Engineer: The surface this nanobody covers is mostly helical, with a short strand and a loop alongside. It belongs to a DUF3783 domain-containing protein from Eubacteriales.

The target sequence: MSNNKLMLIYGFEEKEKDFLDKIILELNLPSYKIIEKTMGNMTLRDIINGLKIETYNQYIPDEKVILFNNFSDEEVNAAVKAIRSNKELKPILAVVTPTSINWEFHTLLEHLLEERKQAQKYIKQKNK

The starting nanobody: EVQLVESGGGLVQPGGSLTLSCAASGFTFSSNDMAWYRQAPGKKRELVAGIFTDGSTGYMDSVKGRFTISRDNAKNSVYLQMNSLRAEDTAVYYCARLRVVAGEPVIYFHWGQGTLVTVSS

Folding the sequences together gives this model.
């Protein structure tokens, strides 16, 4: 089976992982893999393939991230709605694509932070 | 597979005008907000304009009054009319799909080649 359907998570605390585990069970989702701060120079492709390469002490921001790999739009919708039910947990949500799968995690995170900022501006303008 | 193909860039004099086009495929166009971004050499990609599914629009301050975003759902296309162009508008312009689920943006990085706009005398 080459589906490779999974989530990657970064910056989650144990209580938050427990919450996510319940969502996974309820929605029958695959288990997640954890991105560690020491994995910043790994590409998403390598992380998805199960490599854990400690590279060096590199500053990686304290953010919470969920990356969806090979999820349908309907699966993303369901997962995001369930995650949002916990109003204290607001991770950056993104989908792994042919473009982003080749990025090193530190580069991806920089892009995610900027894209969230731009999306928040966009959402605020929509409410005018 | 999602595809976004930008066109209409070129060389134009300061004060001139260009219309950019973006043809979209691989997703339900009419159900998605659309945006134009730009990236000048050595700078971060920045949001220029957005158009919502209800037809309402938003613009970054530096282009407001000069640029107009529009969409044609029948043609799966989004446009950017750029007037009164300035040297600082020189950049590669990209269109983008935006997706919001339960009030949360879901970020894709679907970037095509973009279309180059050069404003120079």
């Amino acid at each position: 089976m080459s589906n490779n359907k999974l989530m990657l998570i970064y910056g989650f605390e144990e209580k938050e992982k427990d919450f996510l585990d319940k969502i996974i069970l309820e929605l029958n989702l695959p288990s997640y893999k954890i991105i560690e701060k020491t994995m910043g120079n790994m590409t998403l492709r390598d992380i998805i393939n199960g490599l854990k390469i400690e590279t060096y002490n590199q500053y990686i921001p304290d953010e919470k991230v969920i990356l969806f790999n090979n999820f349908s739009d309907e699966e993303v919708n369901a997962a995001v709605k369930a995650i949002r039910s916990n109003k204290e947990l607001k991770p950056i949500l993104a989908v792994v694509t042919p473009t982003s799968i080749n990025w090193e995690f530190h580069t991806l995170l920089e892009h995610l932070l900027e894209e969230r900022k731009q999306a928040q501006k966009y959402i605020k303008q929509k409410n005018k | 597979e999602v595809q976004l193909v930008e066109s209409g860039g070129g060389l134009v004099q300061p004060g001139g005008s260009l219309t950019l086009s973006c043809a979209a495929s691989g997703f339900t166009f009419s159900s998605n907000d659309m945006a134009w971004y730009r990236q000048a050499p050595g700078k971060k990609r920045e949001l220029v304009a957005g158009i919502f599914t209800d037809g309402s629009t938003g613009y970054m301050d530096s282009v407001k009054g000069r640029f107009t975003i529009s969409r044609d759902n029948a043609k799966n296309s989004v446009y950017l009319q750029m007037n009164s162009l300035r040297a600082e508008d020189t950049a590669v312009y990209y269109c983008a799909r935006l997706r919001v689920v339960a009030g949360e943006p879901v970020i894709y990085f679907h970037w095509g080649q973009g279309t180059l706009v050069t404003v120079s005398s």

How do they fit together?

Analyst: The complexes are computed models, so every structure and outcome is a prediction rather than a measurement. The binder's CDR3 pairs with the target's strand and reaches the surrounding helices, while CDR1, CDR2 and the framework meet the target's C-terminal helix.

Engineer: The first step is D33V, in CDR1. The binder's Asp33 packs against and hydrogen-bonds to target Tyr122, and forms a salt bridge with Lys126. Would the mutation tighten or loosen the predicted grip?

Analyst: Neither, likely, so the parent sequence, meaning the best design so far, stays. Val33 only grazes target Tyr122, while binder Arg45 gains a salt bridge to target Glu115. Gains elsewhere may offset the lost polar bonds.

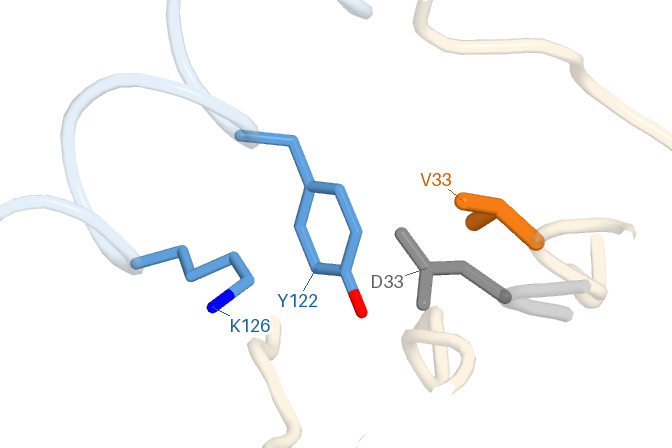
D33V is shown with the old side chain in gray, the new one in orange, and target Tyr122 and Lys126 in blue. Each close-up shows one of several predicted models, with close polar atoms joined by dashes; a bond that most other predictions lack is treated as absent in the text.

Engineer: In CDR3, Ile107 pairs its backbone with target Leu93 and Val95, and touches Ala94, Leu112, Glu115 and Arg116. Does I107F favour binding or disfavour it?

Analyst: Neither, the predictions suggest, and it is set aside. Phe107 reaches target Ile92 and Ala119 in place of Ala94. The backbone pairing survives, and probably matters more than which of these hydrophobic side chains sits there.

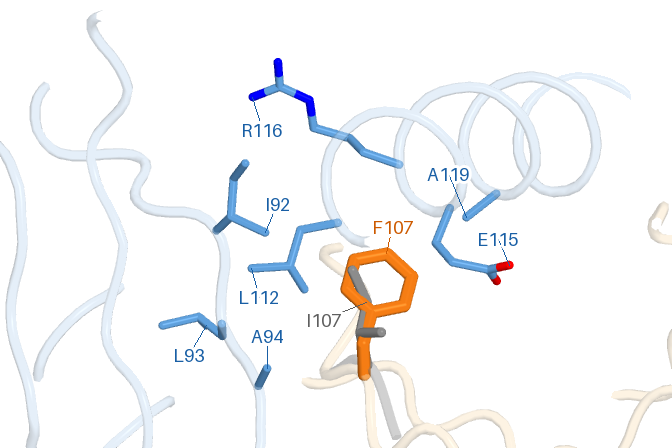
I107F is shown among target Ile92, Leu93, Leu112 and Ala119.

Engineer: CDR3's Val101 rests against target Asn77 and Val80. What's the effect of V101N on binding?

Analyst: Neutral, as modelled, so valine stays. Asn101 keeps target Val80, loses Asn77 and makes a backbone hydrogen bond to Arg84. The site may be exposed enough to accept a polar group.

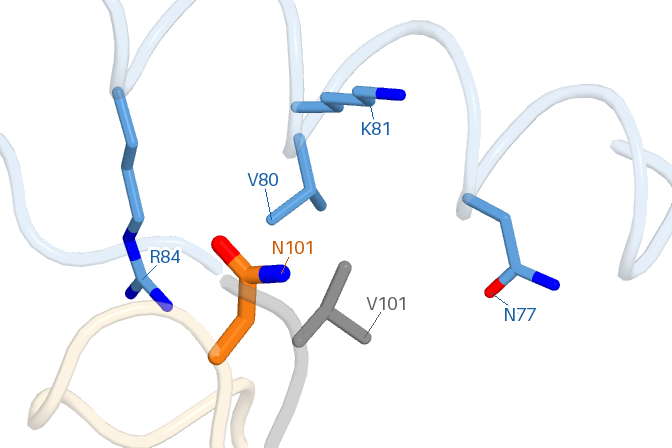
V101N appears beside target Asn77, Val80 and Arg84.

Engineer: Phe109, also in CDR3, sits against target Trp103, Leu108, His111, Leu112 and Glu115. Tell me whether F109L improves the predicted affinity.

Analyst: Yes, predicted affinity improves, and F109L enters the parent sequence. Leu109 keeps all those neighbours except target Leu108. The contacts alone don't explain the gain, but a smaller, branched side chain may settle into this largely hydrophobic pocket more easily than a rigid ring.

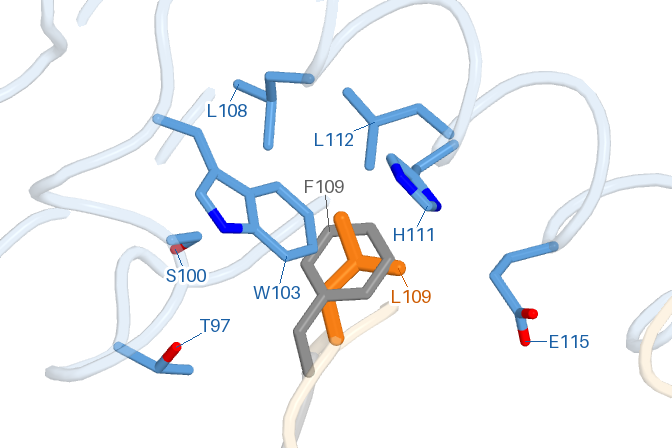
F109L is shown with target Trp103, Leu108, His111 and Leu112.

Engineer: V106N and H110S come together in CDR3. The binder's Val106 touches target Val76 and Leu93, while its His110 touches target Thr97 and hydrogen-bonds to Thr99. How does this variant stack up against the parent sequence?

Analyst: Far behind it in predicted binding, so both are dropped. No reliable bound arrangement emerges, leaving no new contacts to describe. A polar amide on a hydrophobic patch could be costly, as could losing the histidine's hydrogen bond, but this step cannot separate them.

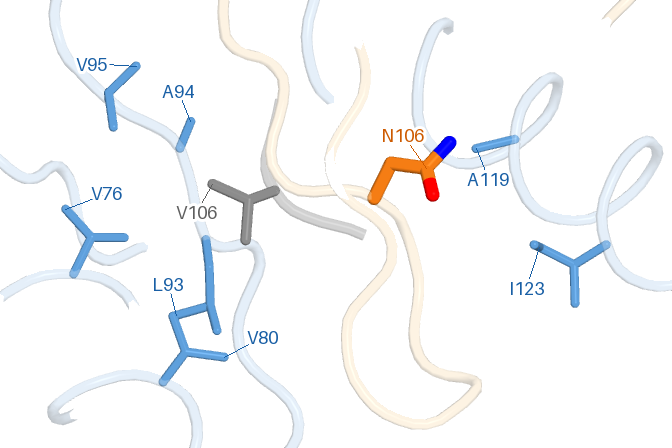
The V106N site is shown with target Val76, Val80 and Leu93.

Engineer: CDR3's Arg99 holds target Asp73 through packing, a salt bridge and a hydrogen bond to its backbone, and also hydrogen-bonds to Asn77. Would R99K be expected to mature affinity?

Analyst: No, computed affinity stays flat, and arginine remains. Lys99 retains only the bond to target Asn77. That suggests the arginine's hold on Asp73 is dispensable, at least while a positive charge stays nearby.

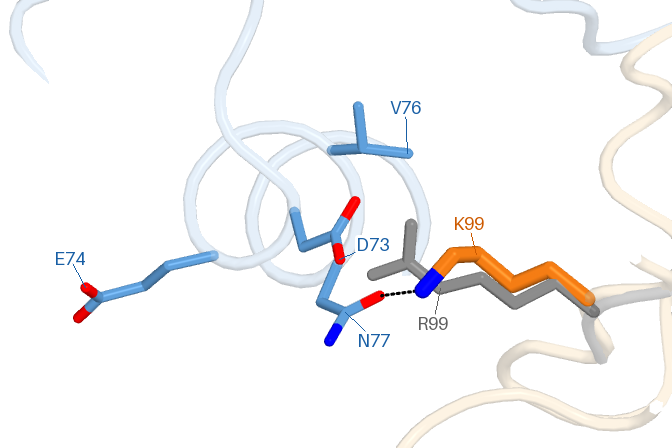
R99K appears near target Asp73 and Asn77.

Engineer: Tyr108 in CDR3 lies over target Val95 and Thr97. Would Y108D tighten or loosen the modelled grip?

Analyst: Likely neither, and the parent sequence is unchanged. Asp108 still touches target Val95 but leaves Thr97, and binder Arg99 loses some contact with target Asp73. Since a small, charged residue can stand in, the ring apparently contributes little.

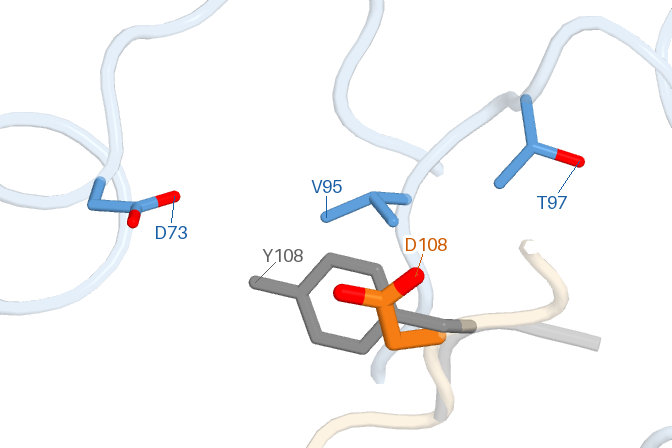
Y108D is shown with target Asp73, Val95 and Thr97.

Engineer: R97G and V101I both alter CDR3. Binder Arg97 forms a salt bridge with target Asp73, and binder Val101 now touches target Asn77, Val80 and Lys81. Does the pair favour binding or disfavour it?

Analyst: Disfavours it, by prediction, so neither is kept. Ile101 adds target Val76, but Gly97 makes no lasting contact, and binder Arg99 loses its bond to target Asn77. The lost charge pair or a floppier loop could be responsible, though crowding by isoleucine is also possible.

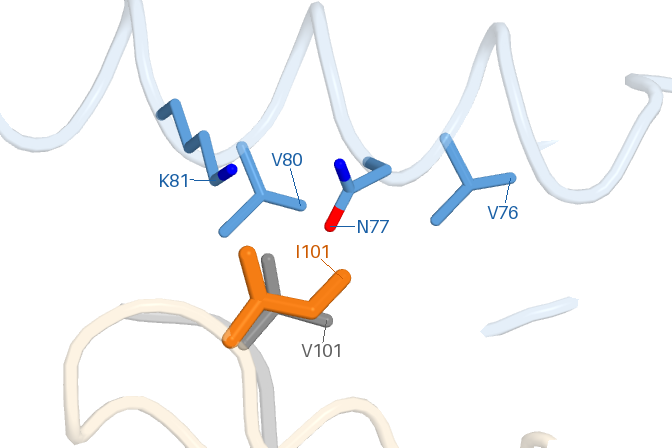
V101I appears among target Val76, Asn77, Val80 and Lys81.

Engineer: The binder's Leu109 nestles against target Trp103, His111, Leu112 and Glu115. What does L109Y do to binding?

Analyst: Negative, as computed, so leucine stays. Tyr109 adds contact with target Leu108 and hydrogen bonds to Thr97 and the His111 backbone, while binder Tyr108 slips off Thr97. Both aromatic residues trail leucine despite touching more, which suggests a ring fits this pocket less comfortably.

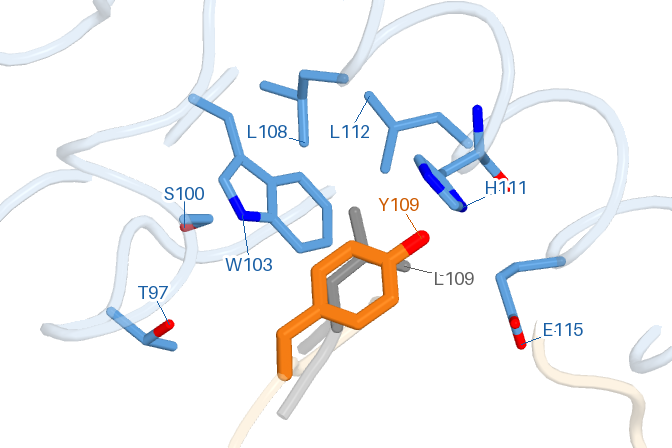
L109Y is shown with target Thr97, Trp103, Leu108 and His111.

Engineer: Over in CDR2, Gly58 just brushes target Gln125. Does G58Y improve the expected affinity?

Analyst: Yes, expected affinity improves, and G58Y joins the parent sequence. Tyr58 lies against target Lys121, Tyr122 and Gln125, and the backbone of binder Thr57 gains a hydrogen bond to Gln125. The ring plausibly covers helix surface that glycine, having no side chain, leaves bare.

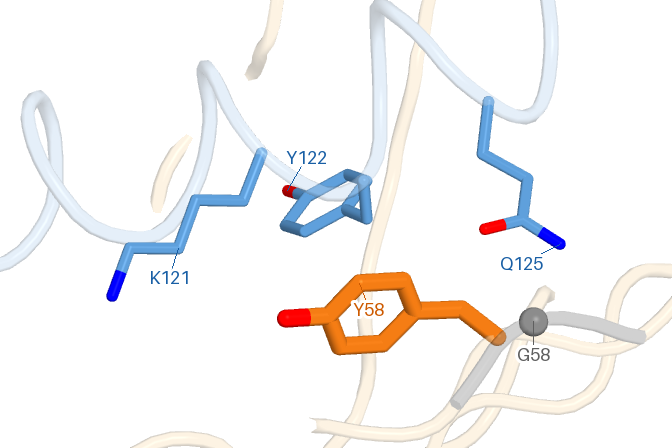
G58Y appears beside target Lys121, Tyr122 and Gln125.

Engineer: In CDR3, Leu98 contacts target Tyr122, and binder Val106 contacts target Val76. How does a variant with L98I and V106A compare with the parent sequence?

Analyst: Far behind it, the predictions say, and it is discarded. The binder can't be placed on the target with any certainty. Alanine may leave a hydrophobic gap, or isoleucine's branching near the backbone may distort the loop. This is another large loss involving binder Val106, though again with a second mutation present.

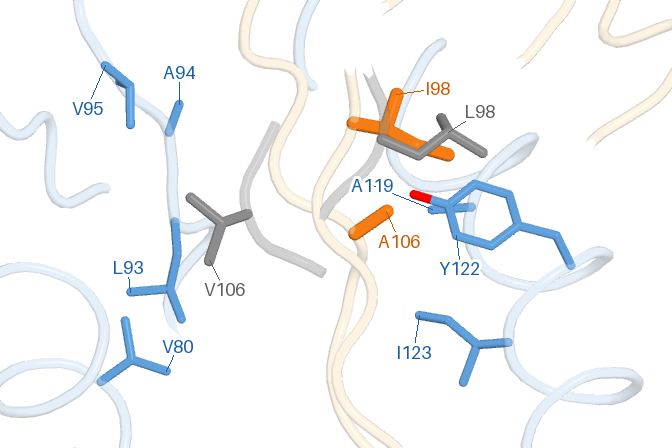
V106A and L98I, laid onto the earlier design's pose, are shown with target Val80, Leu93 and Tyr122.

Engineer: Take V106I alone, with the binder's valine still resting on target Val76. Would that count as affinity-maturing in the models?

Analyst: No, modelled affinity stays flat, so valine is retained. Ile106 touches target Val76, Val80 and Leu93. This hydrophobic patch seems to have room for an extra carbon without rewarding it.

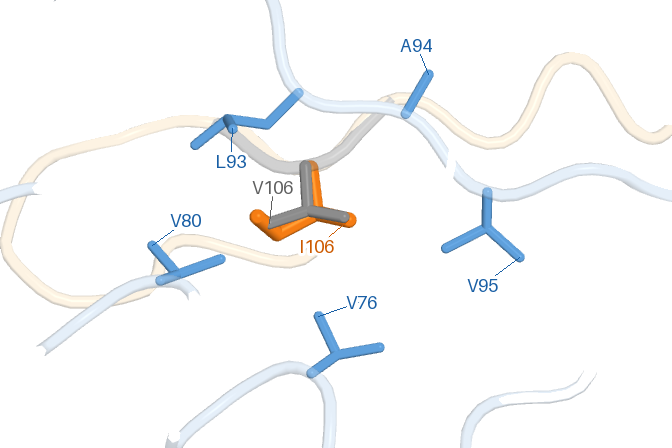
V106I is shown against target Val76, Val80 and Leu93.

Engineer: Now D33Y comes with I107F. Binder Asp33 has its salt bridge to target Lys126, and binder Ile107 pairs with the strand while touching target Ala94, Leu112 and Glu115. Would they tighten or loosen the predicted grip?

Analyst: Probably neither, and they aren't carried forward. Tyr33 trades the salt bridge for contact with target Tyr122. Phe107 keeps the pairing and adds target Ile92, Arg116 and Ala119, but binder Arg97 loses its bridge to target Asp73. Added packing may balance the lost charge pairs.

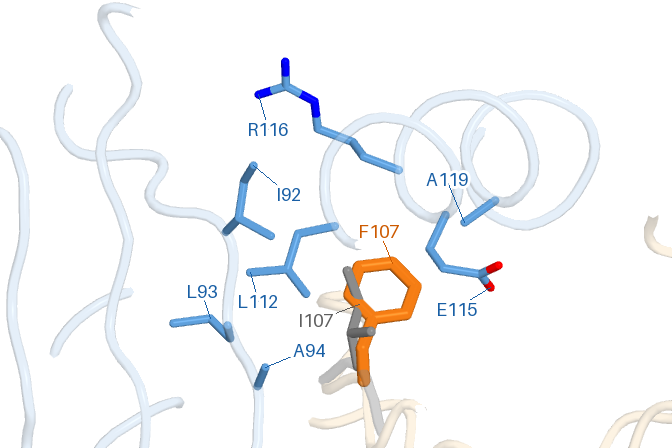
I107F appears with target Ile92, Leu112, Arg116 and Ala119.

Engineer: Binder Asp33 still pairs with target Lys126, and binder Tyr108 touches target Val95. Do D33K and Y108M together favour binding or disfavour it?

Analyst: They strongly disfavour it in the predictions, so the parent sequence stands. Met108 keeps target Val95, while Lys33 bridges to target Glu115 instead. Binder Thr57 and Ala102 lose their backbone bonds to target Gln125 and Arg84, respectively. Both mutated positions tolerate other residues, so the charge reversal may be pulling the binder out of place, though methionine's share is unknown.

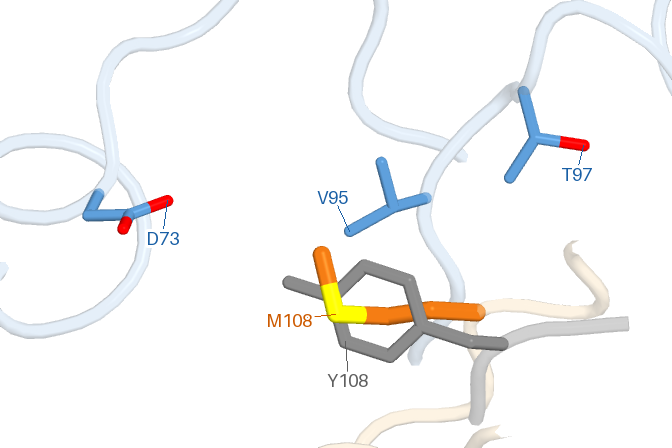
Y108M is shown near target Asp73, Val95 and Thr97.

Engineer: CDR1's Asn32 has no consistent contact with the target, and CDR3's Ala102 hydrogen-bonds through its backbone to target Arg84. What's the effect of N32S with A102G?

Analyst: Positive, as predicted, and both enter the parent sequence. Neither Ser32 nor Gly102 touches the target steadily, so the contacts don't explain it. Glycine might let the loop turn with less strain, but neither mutation can take the credit alone.

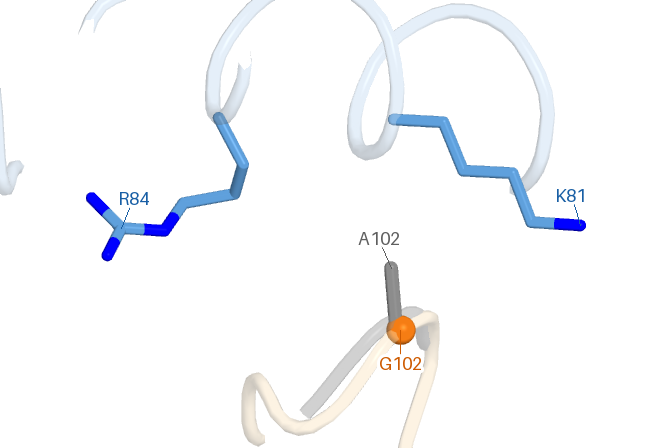
A102G appears beside target Lys81 and Arg84.

Engineer: The binder's Val101 leans on target Asn77, Val80 and Lys81. Tell me whether V101P improves computed affinity.

Analyst: No, computed affinity drops sharply, and valine stays. Of those neighbours Pro101 keeps only Val80, adding a backbone bond to target Arg84, while binder Arg99 loses part of its hold on target Asp73. Asparagine makes similar contacts without penalty in an earlier parent sequence, so proline's constrained backbone is the likelier cause.

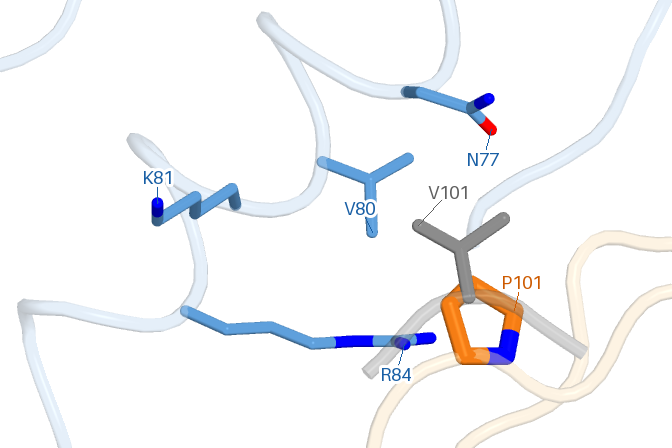
V101P is shown with target Asn77, Val80, Lys81 and Arg84.

Engineer: The binder's His110 lies along target Thr97, Pro98 and Thr99, hydrogen-bonding to Thr99. How does H110S alone stack up against the parent sequence?

Analyst: Behind it in predicted binding, so histidine is kept. Ser110 touches only target Thr97 and seems too short to span that loop. The loss is milder than with V106N included, which hints that V106N does harm of its own, although the parent sequences differ.

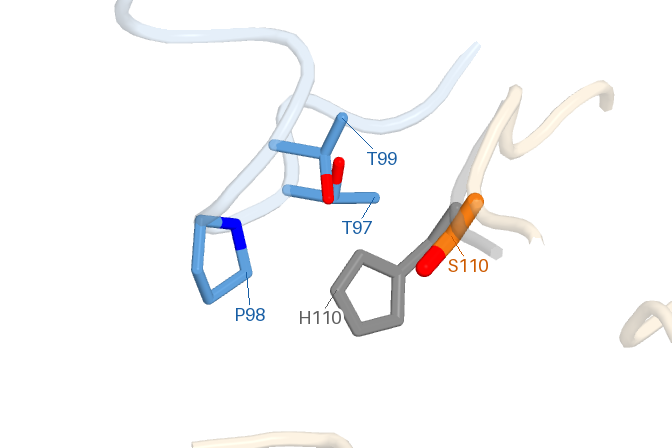
H110S appears alongside target Thr97, Pro98 and Thr99.

Engineer: Which design comes out best overall?

Analyst: The one carrying N32S, G58Y, A102G and F109L. It is predicted to bind far better than the start, with a confidently modelled interface.

Its sequence: EVQLVESGGGLVQPGGSLTLSCAASGFTFSSSDMAWYRQAPGKKRELVAGIFTDGSTYYMDSVKGRFTISRDNAKNSVYLQMNSLRAEDTAVYYCARLRVVGGEPVIYLHWGQGTLVTVSS

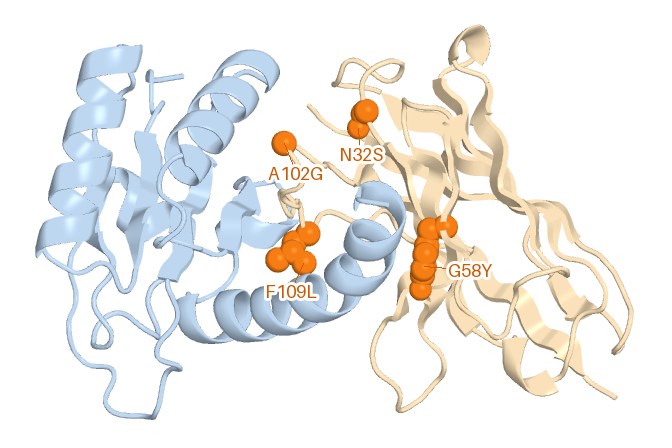
The whole final complex is shown with the target in pale blue, the binder in pale orange, and side chains that differ from the start as orange spheres.

Engineer: What does this target want from a binder?

Analyst: The predictions favour a CDR3 that pairs its backbone with target Leu93 and Val95 through position 107, where isoleucine or phenylalanine serves. Around it, they favour valine or isoleucine at binder position 106, leucine over an aromatic ring at 109, and histidine at 110 to reach target Thr99.

On the helices, they favour tyrosine at binder position 58, against target Lys121, Tyr122 and Gln125. The best design also keeps binder Leu98 on target Tyr122 and binder Arg97 and Arg99 facing target Asp73, though lysine serves at 99. Binder Ser32 and Gly102 are favoured as a pair.

Binder positions 33 and 108 tolerate some variety, but the predictions argue against lysine and methionine there together. They also disfavour proline at 101, serine at 110, and the paired mutations that remove Arg97 or make position 106 small or polar.